# Nanobody recognition of a HicA family toxin

The target is a type II toxin-antitoxin system HicA family toxin from Bacteria candidate phyla.

Target sequence: MPKLNPVSRKELMRKLKAFGFAGPFSGGNHPYFENNSERIFIPNPHGRDIGIPILKQMLKQLRISRDRFLKL

Starting nanobody: QVQLVETGGGLVQTGGSLRLSCKASGRDPNVIATGWFRQAPGKERDFVAKISRRGDTTTYADSVKGRFTISRDNASNMVYLLMNNLKPEDTAVYYCAAETRRRLGGIIIIKYEYWGQGTQVTVSS

The two are predicted to dock like this:
């Protein structure tokens, strides 16, 4: 299986748009992305890359497959 | 973890009223609100209303404002949707859902994580 790698916050935001989330929006404290039932806030968009354990949890919560995440 | 069970659906004539109930069991301190959604045959699931965990904030879809009222009784872990002046367009399966806020390191996800199995509301002409 293709491996997950850490991604920059900028790359995560790009992928979220590819998955059909609208955004970024100004959410008071942090920018966020949303679809019909979910909102995802990405604090500190210039911070450290999002690591593999957090990516796995995020994909599970959003019900996005690893293959789909890697292809976009 | 939380289980949600809806009751109170049924058949009602246009102009009538119904009250839906959502009983929550179990606990998840990350739950921040409870809401109602509905899905008519062949359509996407639509937001209807939500109420914050404390009961101090309510939000309604434009299509139900003035007709539907969401409320909660925290002592009994119940959330209610009072539906007045029902129309055939309100015919749908109604779902109760609990919204969570979860921090995953450098991101925060807010979503409707827990769902009931739904209760049918049918509004006849």
């Amino acid at each position: 299986m293709p491996k997950l790698n850490p991604v920059s916050r900028k790359e995560l935001m790009r992928k979220l748009k590819a998955f059909g989330f609208a955004g970024p929006f100004s959410g008071g404290n942090h920018p966020y992305f949303e679809n019909n039932s979910e909102r995802i806030f990405i604090p500190n968009p210039h911070g450290r890359d999002i690591g593999i354990p957090i990516l796995k949890q995020m994909l599970k919560q959003l019900r996005i497959s690893r293959d789909r995440f890697l292809k976009l | 973890q939380v289980q949600l069970v809806e009751t109170g659906g049924g058949l009602v004539q246009t102009g009538g009223s119904l009250r839906l109930s959502c009983k929550a069991s179990g606990r998840d301190p990350n739950v921040i609100a409870t809401g109602w959604f509905r899905q008519a045959p062949g359509k996407e699931r639509d937001f209807v209303a939500k109420i914050s965990r404390r009961g101090d904030t309510t939000t309604y879809a434009d299509s139900v404002k003035g007709r539907f009222t969401i409320s909660r009784d925290n002592a009994s872990n119940m959330v209610y949707l009072l539906m007045n002046n029902l129309k055939p367009e309100d015919t749908a399966v109604y779902y109760c859902a609990a919204e969570t806020r979860r921090r995953l390191g450098g991101i925060i996800i807010i979503k409707y994580e827990y769902w009931g199995q739904g209760t049918q509301v049918t509004v006849s002409s």

Residues are numbered sequentially along each chain, not by an antibody scheme. All structures and outcomes below are model predictions, and none has been checked by experiment.

The starting design lays CDR3 along a target strand, with binder Ile108 and Ile110 hydrogen-bonded, backbone to backbone, to target Phe41 and Arg39. Binder Leu104, Ile107 and Ile109 converge on the target's helical Met58, while binder Lys111 meets target Glu38 and Gln61. Target Arg39 forms a salt bridge with binder Glu99 but also lies near the like-charged Lys50 of CDR2.

Each design is compared with the working design, the best up to that point, which initially is the starting nanobody. All mutations are in the binder's CDR3.

## The paired strand and its flanks

G106N with I110L outperforms the starting design in silico. Asn106 packs on target Pro43, replacing the glycine's backbone hydrogen bond to Arg9, while Leu110 keeps the isoleucine's contacts. Binder Tyr112 gains packing on target Ser37, Lys111 loses a hydrogen bond to Gln61, and both charge interactions with Arg39 disappear. Neither mutation can be credited alone, and both enter the working design.

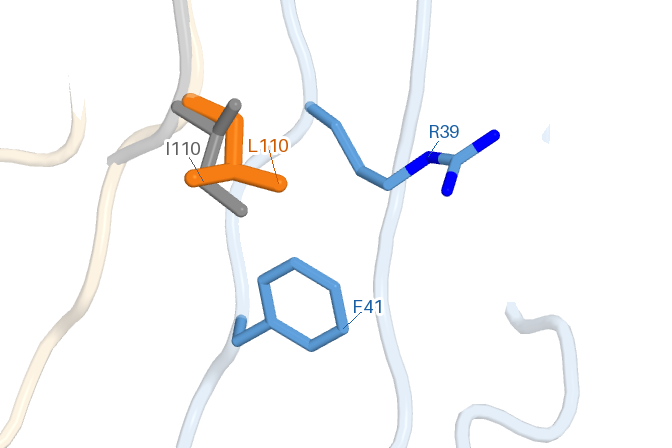
The I110L mutation beside target Arg39 and Phe41, with the old side chain gray, the new one orange and target residues blue. Throughout, dashed lines are the polar contacts of just the one model drawn; a bond that most other predictions lack is treated as absent in the text.

I109R with L110F is predicted to be very harmful and is discarded. The variant has no reliably modelled pose. Ile109 sits among target Ile40, Met58, Gln61 and Leu62, a largely nonpolar site that plausibly resists a charge, though this pair does not separate the two mutations.

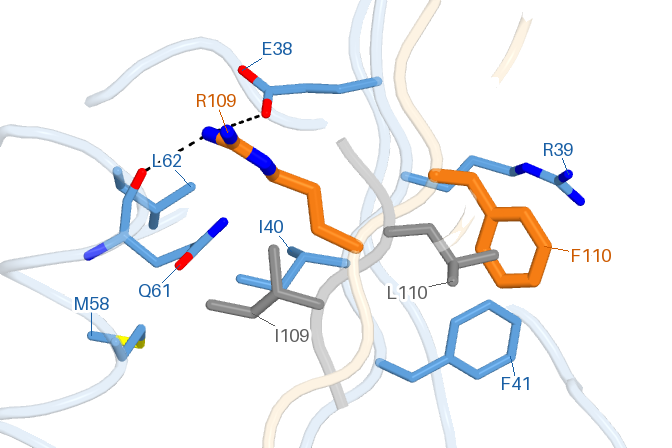
I109R and L110F with target residues Glu38 to Phe41, Met58, Gln61 and Leu62.

With I107V and Y112S, predicted binding is weaker, so the working design stands. Val107 touches target Ile40 and Ile54 instead of Ile50. Ser112 keeps the backbone hydrogen bond to target Ser37 but loses the ring's packing. Either reduction in size could be responsible.

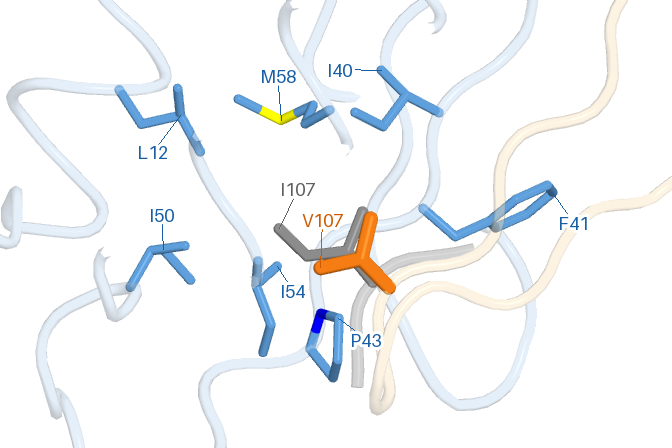
I107V among target residues including Ile40, Ile50 and Ile54.

I108M is computed to be neutral and is not retained. Methionine, like isoleucine, packs on target Phe41 and pairs with its backbone, suggesting some freedom in side-chain shape here.

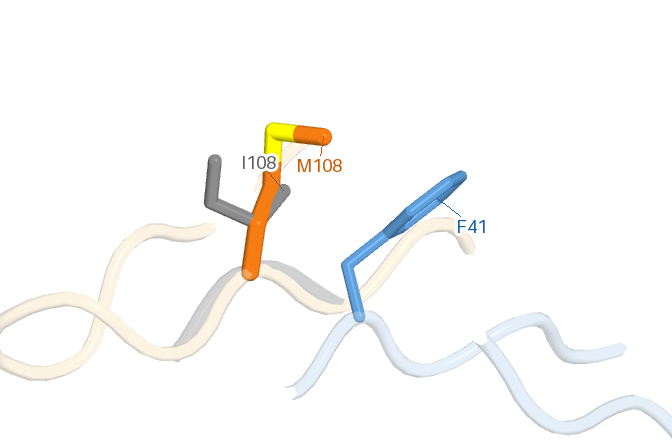
I108M beside target Phe41.

I109D with L110N underperforms severely in silico and is dropped. The model cannot place this variant with confidence. Two neighboring nonpolar residues become short and polar, and burying aspartate near target Ile40, Met58 and Leu62 would probably be costly, although the asparagine may also contribute.

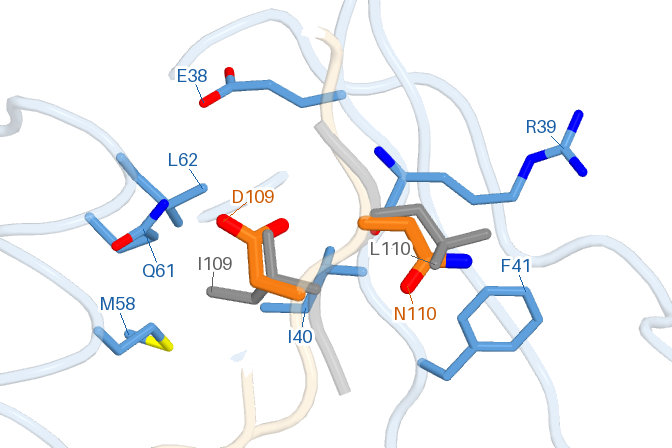
I109D and L110N, laid onto the earlier design's pose, near target Arg39, Ile40, Phe41 and Met58.

Y112F is predicted to be helpful and joins the working design. Both rings pack on target Ser37, and the backbone hydrogen bond to it persists. The contacts do not explain why removing the hydroxyl helps.

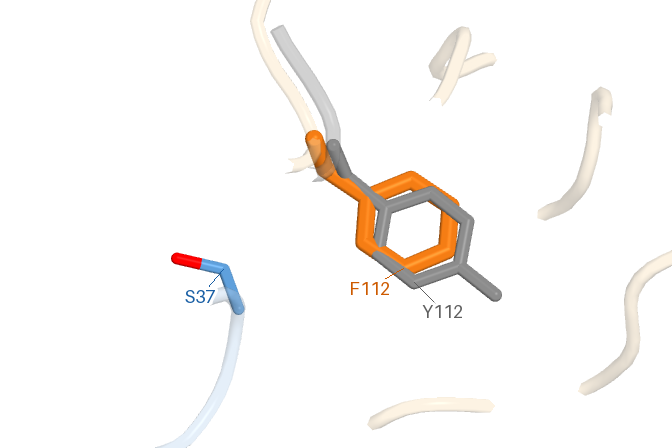
Y112F beside target Ser37.

## The helical face and the Arg39 side

R103K leaves predicted binding essentially unchanged and is not kept. The mutation preserves the positive charge, and neither side chain makes lasting contact with the target.

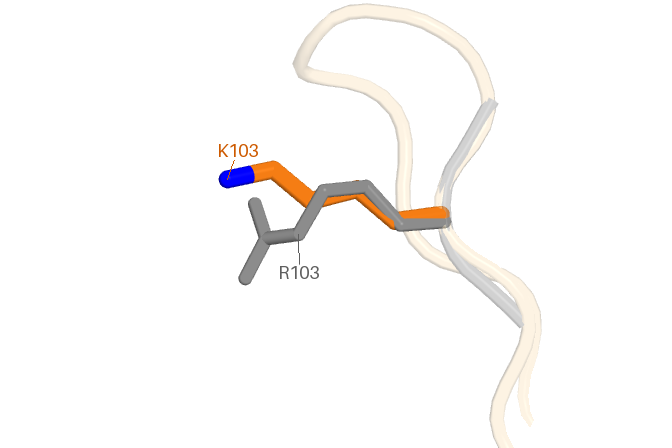
R103K, with no target residue close enough to be drawn.

L110F alone is predicted to be harmless, without displacing the working design. Phenylalanine retains the backbone bond to target Arg39 and the packing on Arg39 and Phe41, although binder Ile108 loses its own packing on Phe41. Binder Glu44 gains a hydrogen bond to target Asn36, and Glu99 and Lys50 again approach Arg39. This tolerance points to I109R as the likelier cause of the earlier pair's large loss.

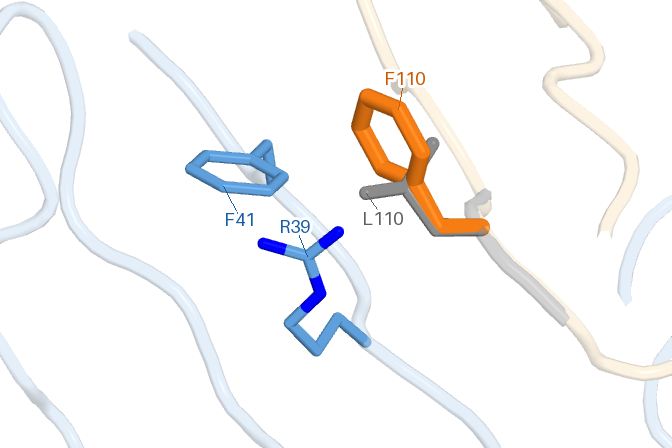
L110F beside target Arg39 and Phe41.

G105I is computed to be unfavorable and is rejected. Isoleucine packs against target Ile54, which glycine only grazes, but binder Asn106 loses a hydrogen bond to target Arg9 that it makes in the current working design. The loop may need glycine's flexibility more than the added contact.

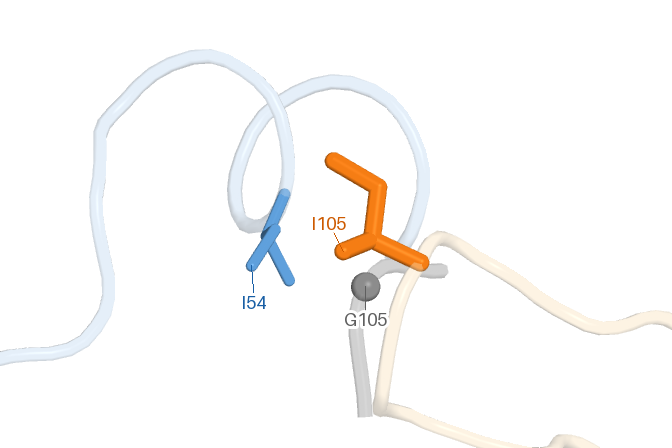
G105I beside target Ile54.

L110E performs on a par with the working design in silico, and leucine stays. Glutamate forms a salt bridge with target Arg39 while keeping the backbone bond and the packing on Phe41. The cost of stripping water from the charge may offset the new attraction.

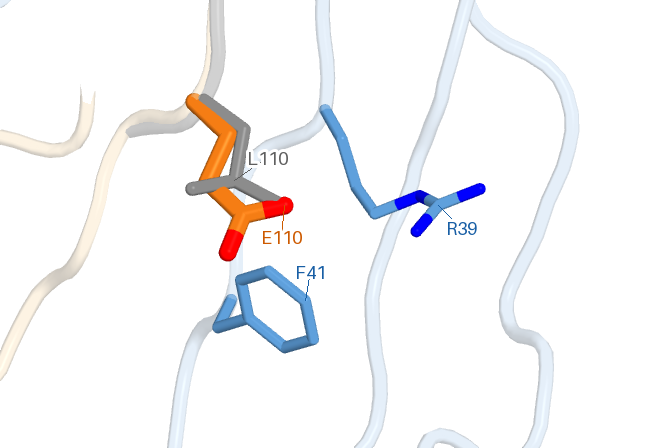
L110E beside target Arg39 and Phe41.

For L104F, predicted binding is stronger, and the mutation is carried forward. Leucine packs on target Gln57 and Met58, and phenylalanine extends that coverage to Gln61. Binder Lys111 also gains a salt bridge with target Glu38. A broad nonpolar ring appears to suit this helical surface.

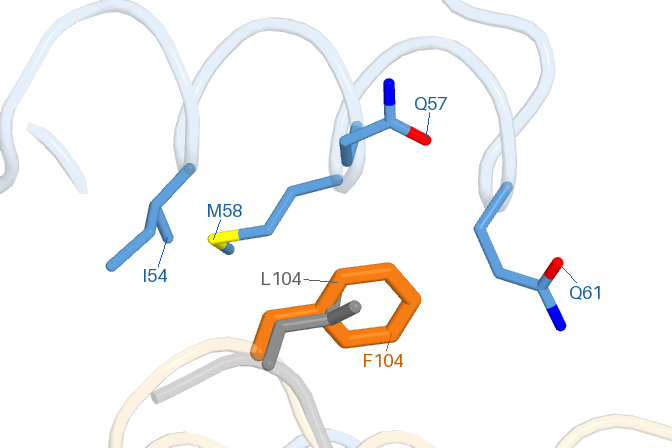
L104F against target Ile54, Gln57, Met58 and Gln61.

F104K is predicted to be strongly harmful, so phenylalanine remains. Lysine packs on target Ile54 and Gln57 but gives up Met58 and Gln61. Binder Ile107 picks up target Ile40 and Ile54, yet Asn106 loses its bond to Arg9, and Lys111 and Glu113 each lose contact with Gln61. A flexible, charged chain seems a poor cover for Met58.

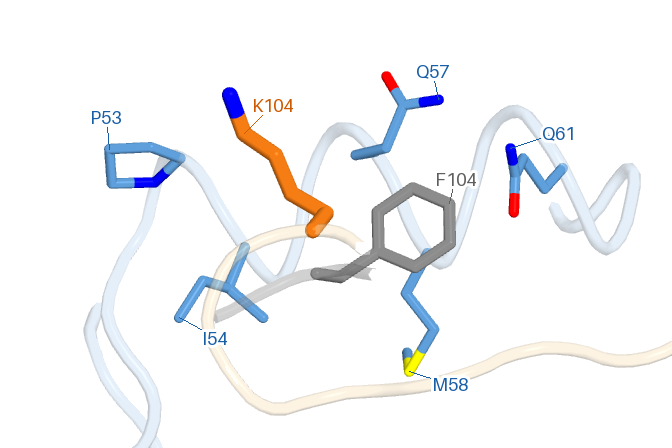
F104K near target Ile54, Gln57, Met58 and Gln61.

## Along both faces of the strand

L110F, now alongside Phe104, is computed to make little difference and is not adopted. The ring packs on both target Arg39 and Phe41, whereas leucine here packs only on Phe41. Binder Glu99 and Lys50 return to Arg39, and Ile108 again loses its packing on Phe41, so gains and losses may cancel.

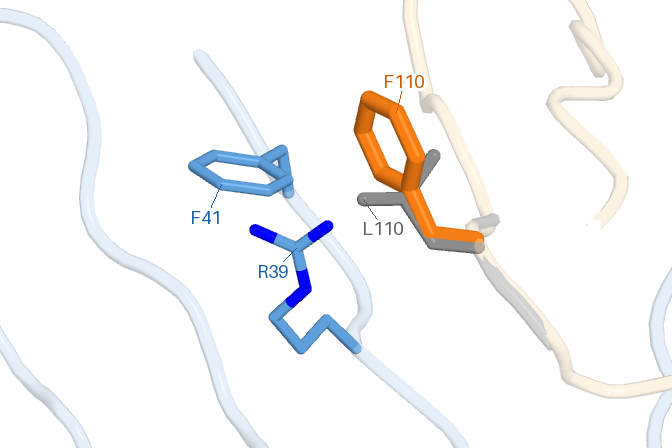
L110F in the Phe104 background, with target Arg39 and Phe41.

I109H underperforms in silico and is set aside. Histidine hydrogen-bonds to target Glu38 and still touches Ile40, Gln61 and Leu62, but no longer Met58. Binder Lys111 loses its salt bridge to Glu38, along with its packing and backbone-directed bond at Gln61. The polar ring seems to disturb its neighbor while filling the nonpolar site less well.

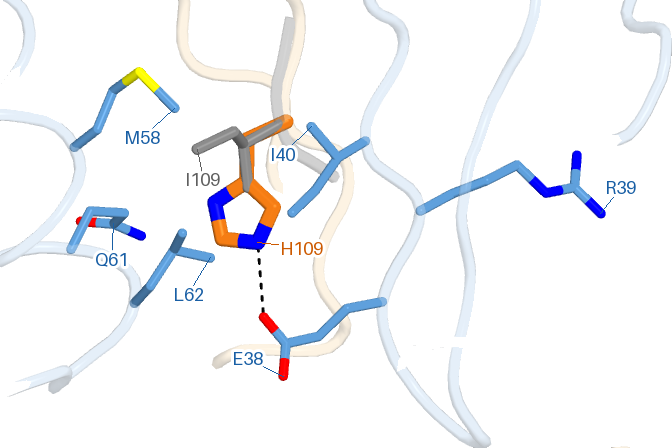
I109H with target Glu38, Ile40, Met58, Gln61 and Leu62.

The reversion F112Y is predicted to be harmless, and the working design keeps phenylalanine. Contacts with target Ser37 are unchanged. The earlier advantage of phenylalanine may therefore be modest or depend on the surrounding sequence.

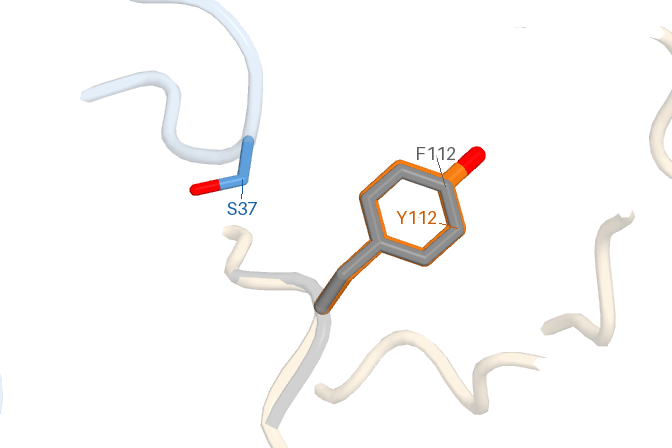
F112Y beside target Ser37.

Predicted binding is far weaker for I107Y with I109Y, and neither is kept. Tyr107 trades target Ile50 for Pro43 while retaining Met58. Tyr109 hydrogen-bonds to target Glu38 and the Gln61 backbone but leaves Ile40 and Met58, and binder Lys111 and Glu113 lose contacts with Gln61. The rings may be too bulky for these sites, though their separate effects are unknown.

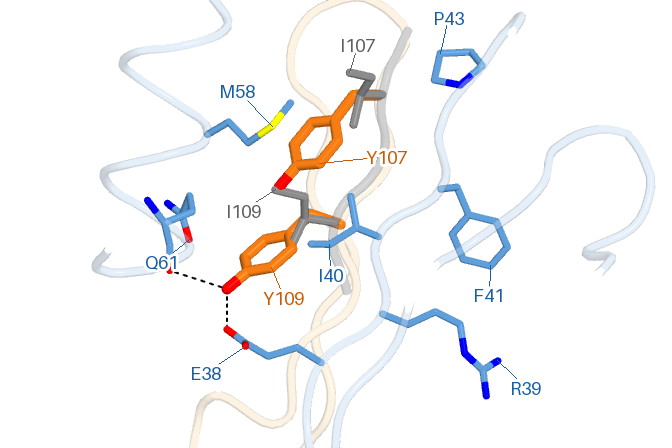
I107Y and I109Y with target residues including Glu38, Ile40, Pro43, Met58 and Gln61.

## The region around Arg9 and Pro43

I107E is computed to be unfavorable, leaving isoleucine in place. Glutamate forms a salt bridge with target Arg9 and packs on Ile42, Pro43 and Met58, but abandons Ile50. Binder Asn106 loses its contacts with both Arg9 and Pro43. The new charge pair apparently cannot repay the lost nonpolar packing and the displaced neighbor.

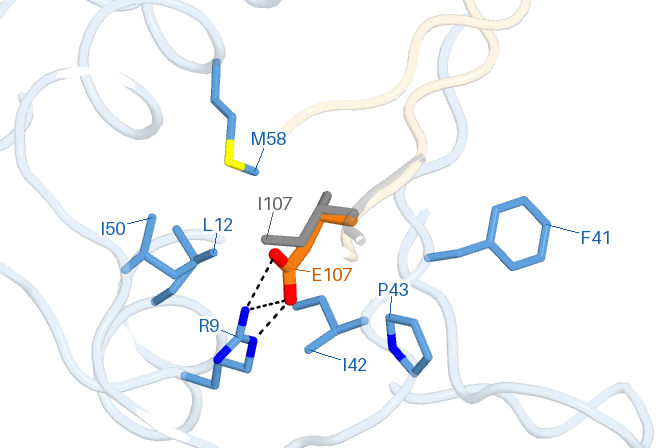
I107E among target residues including Arg9, Ile42, Pro43, Ile50 and Met58.

N106S matches the working design in silico and does not replace it. Serine reproduces the hydrogen bond to target Arg9 and the packing on Pro43, so either small polar residue appears adequate.

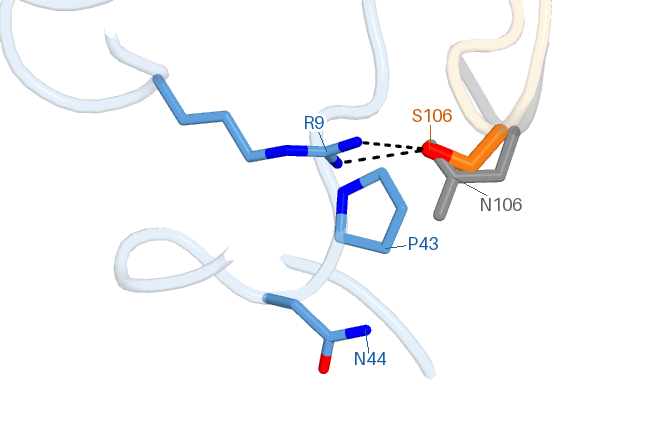
N106S near target Arg9, Pro43 and Asn44.

## The complete interface

The best design overall carries L104F, G106N, I110L and Y112F. Its predicted binding is far stronger than that of the starting nanobody, and its interface is modelled with confidence. Outside CDR3, the backbone of framework Arg45 hydrogen-bonds to target Asn36.

Final sequence: QVQLVETGGGLVQTGGSLRLSCKASGRDPNVIATGWFRQAPGKERDFVAKISRRGDTTTYADSVKGRFTISRDNASNMVYLLMNNLKPEDTAVYYCAAETRRRFGNIIILKFEYWGQGTQVTVSS

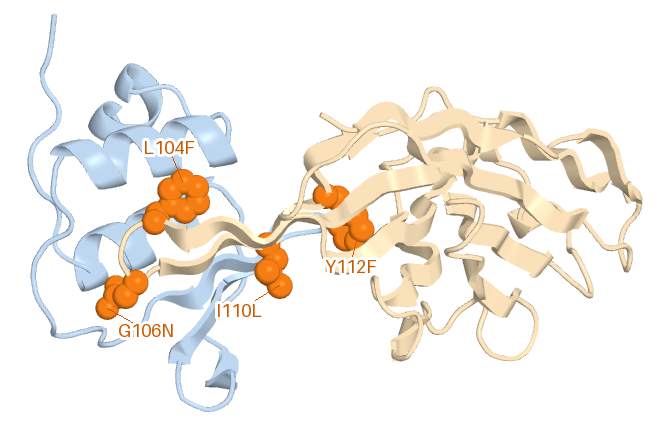
The final complex, with the target pale blue, the binder pale orange and side chains that differ from the start as orange spheres.

The predictions favor a CDR3 that pairs through the backbones of positions 108, 110 and 112 with target Phe41, Arg39 and Ser37. Side chains here have some latitude: isoleucine or methionine at 108, leucine, phenylalanine or glutamate at 110, and an aromatic ring at 112.

The positions facing target Met58 are more demanding. The models prefer phenylalanine at 104, lying across Gln57, Met58 and Gln61, and isoleucine at both 107, reaching Ile50, and 109, contacting Ile40 and Leu62. Around this core, they favor glycine at 105 and accept a small polar residue at 106 for target Arg9 and Pro43. Lys111 and Glu113 supply polar contacts to target Gln61, and Lys111 also pairs with Glu38.

The predictions argue against charge at 104, 107 or 109, polar rings in place of the core isoleucines, and isoleucine at 105. On this target, a new hydrogen bond or salt bridge is not expected to pay when it costs nonpolar packing and disrupts neighboring contacts.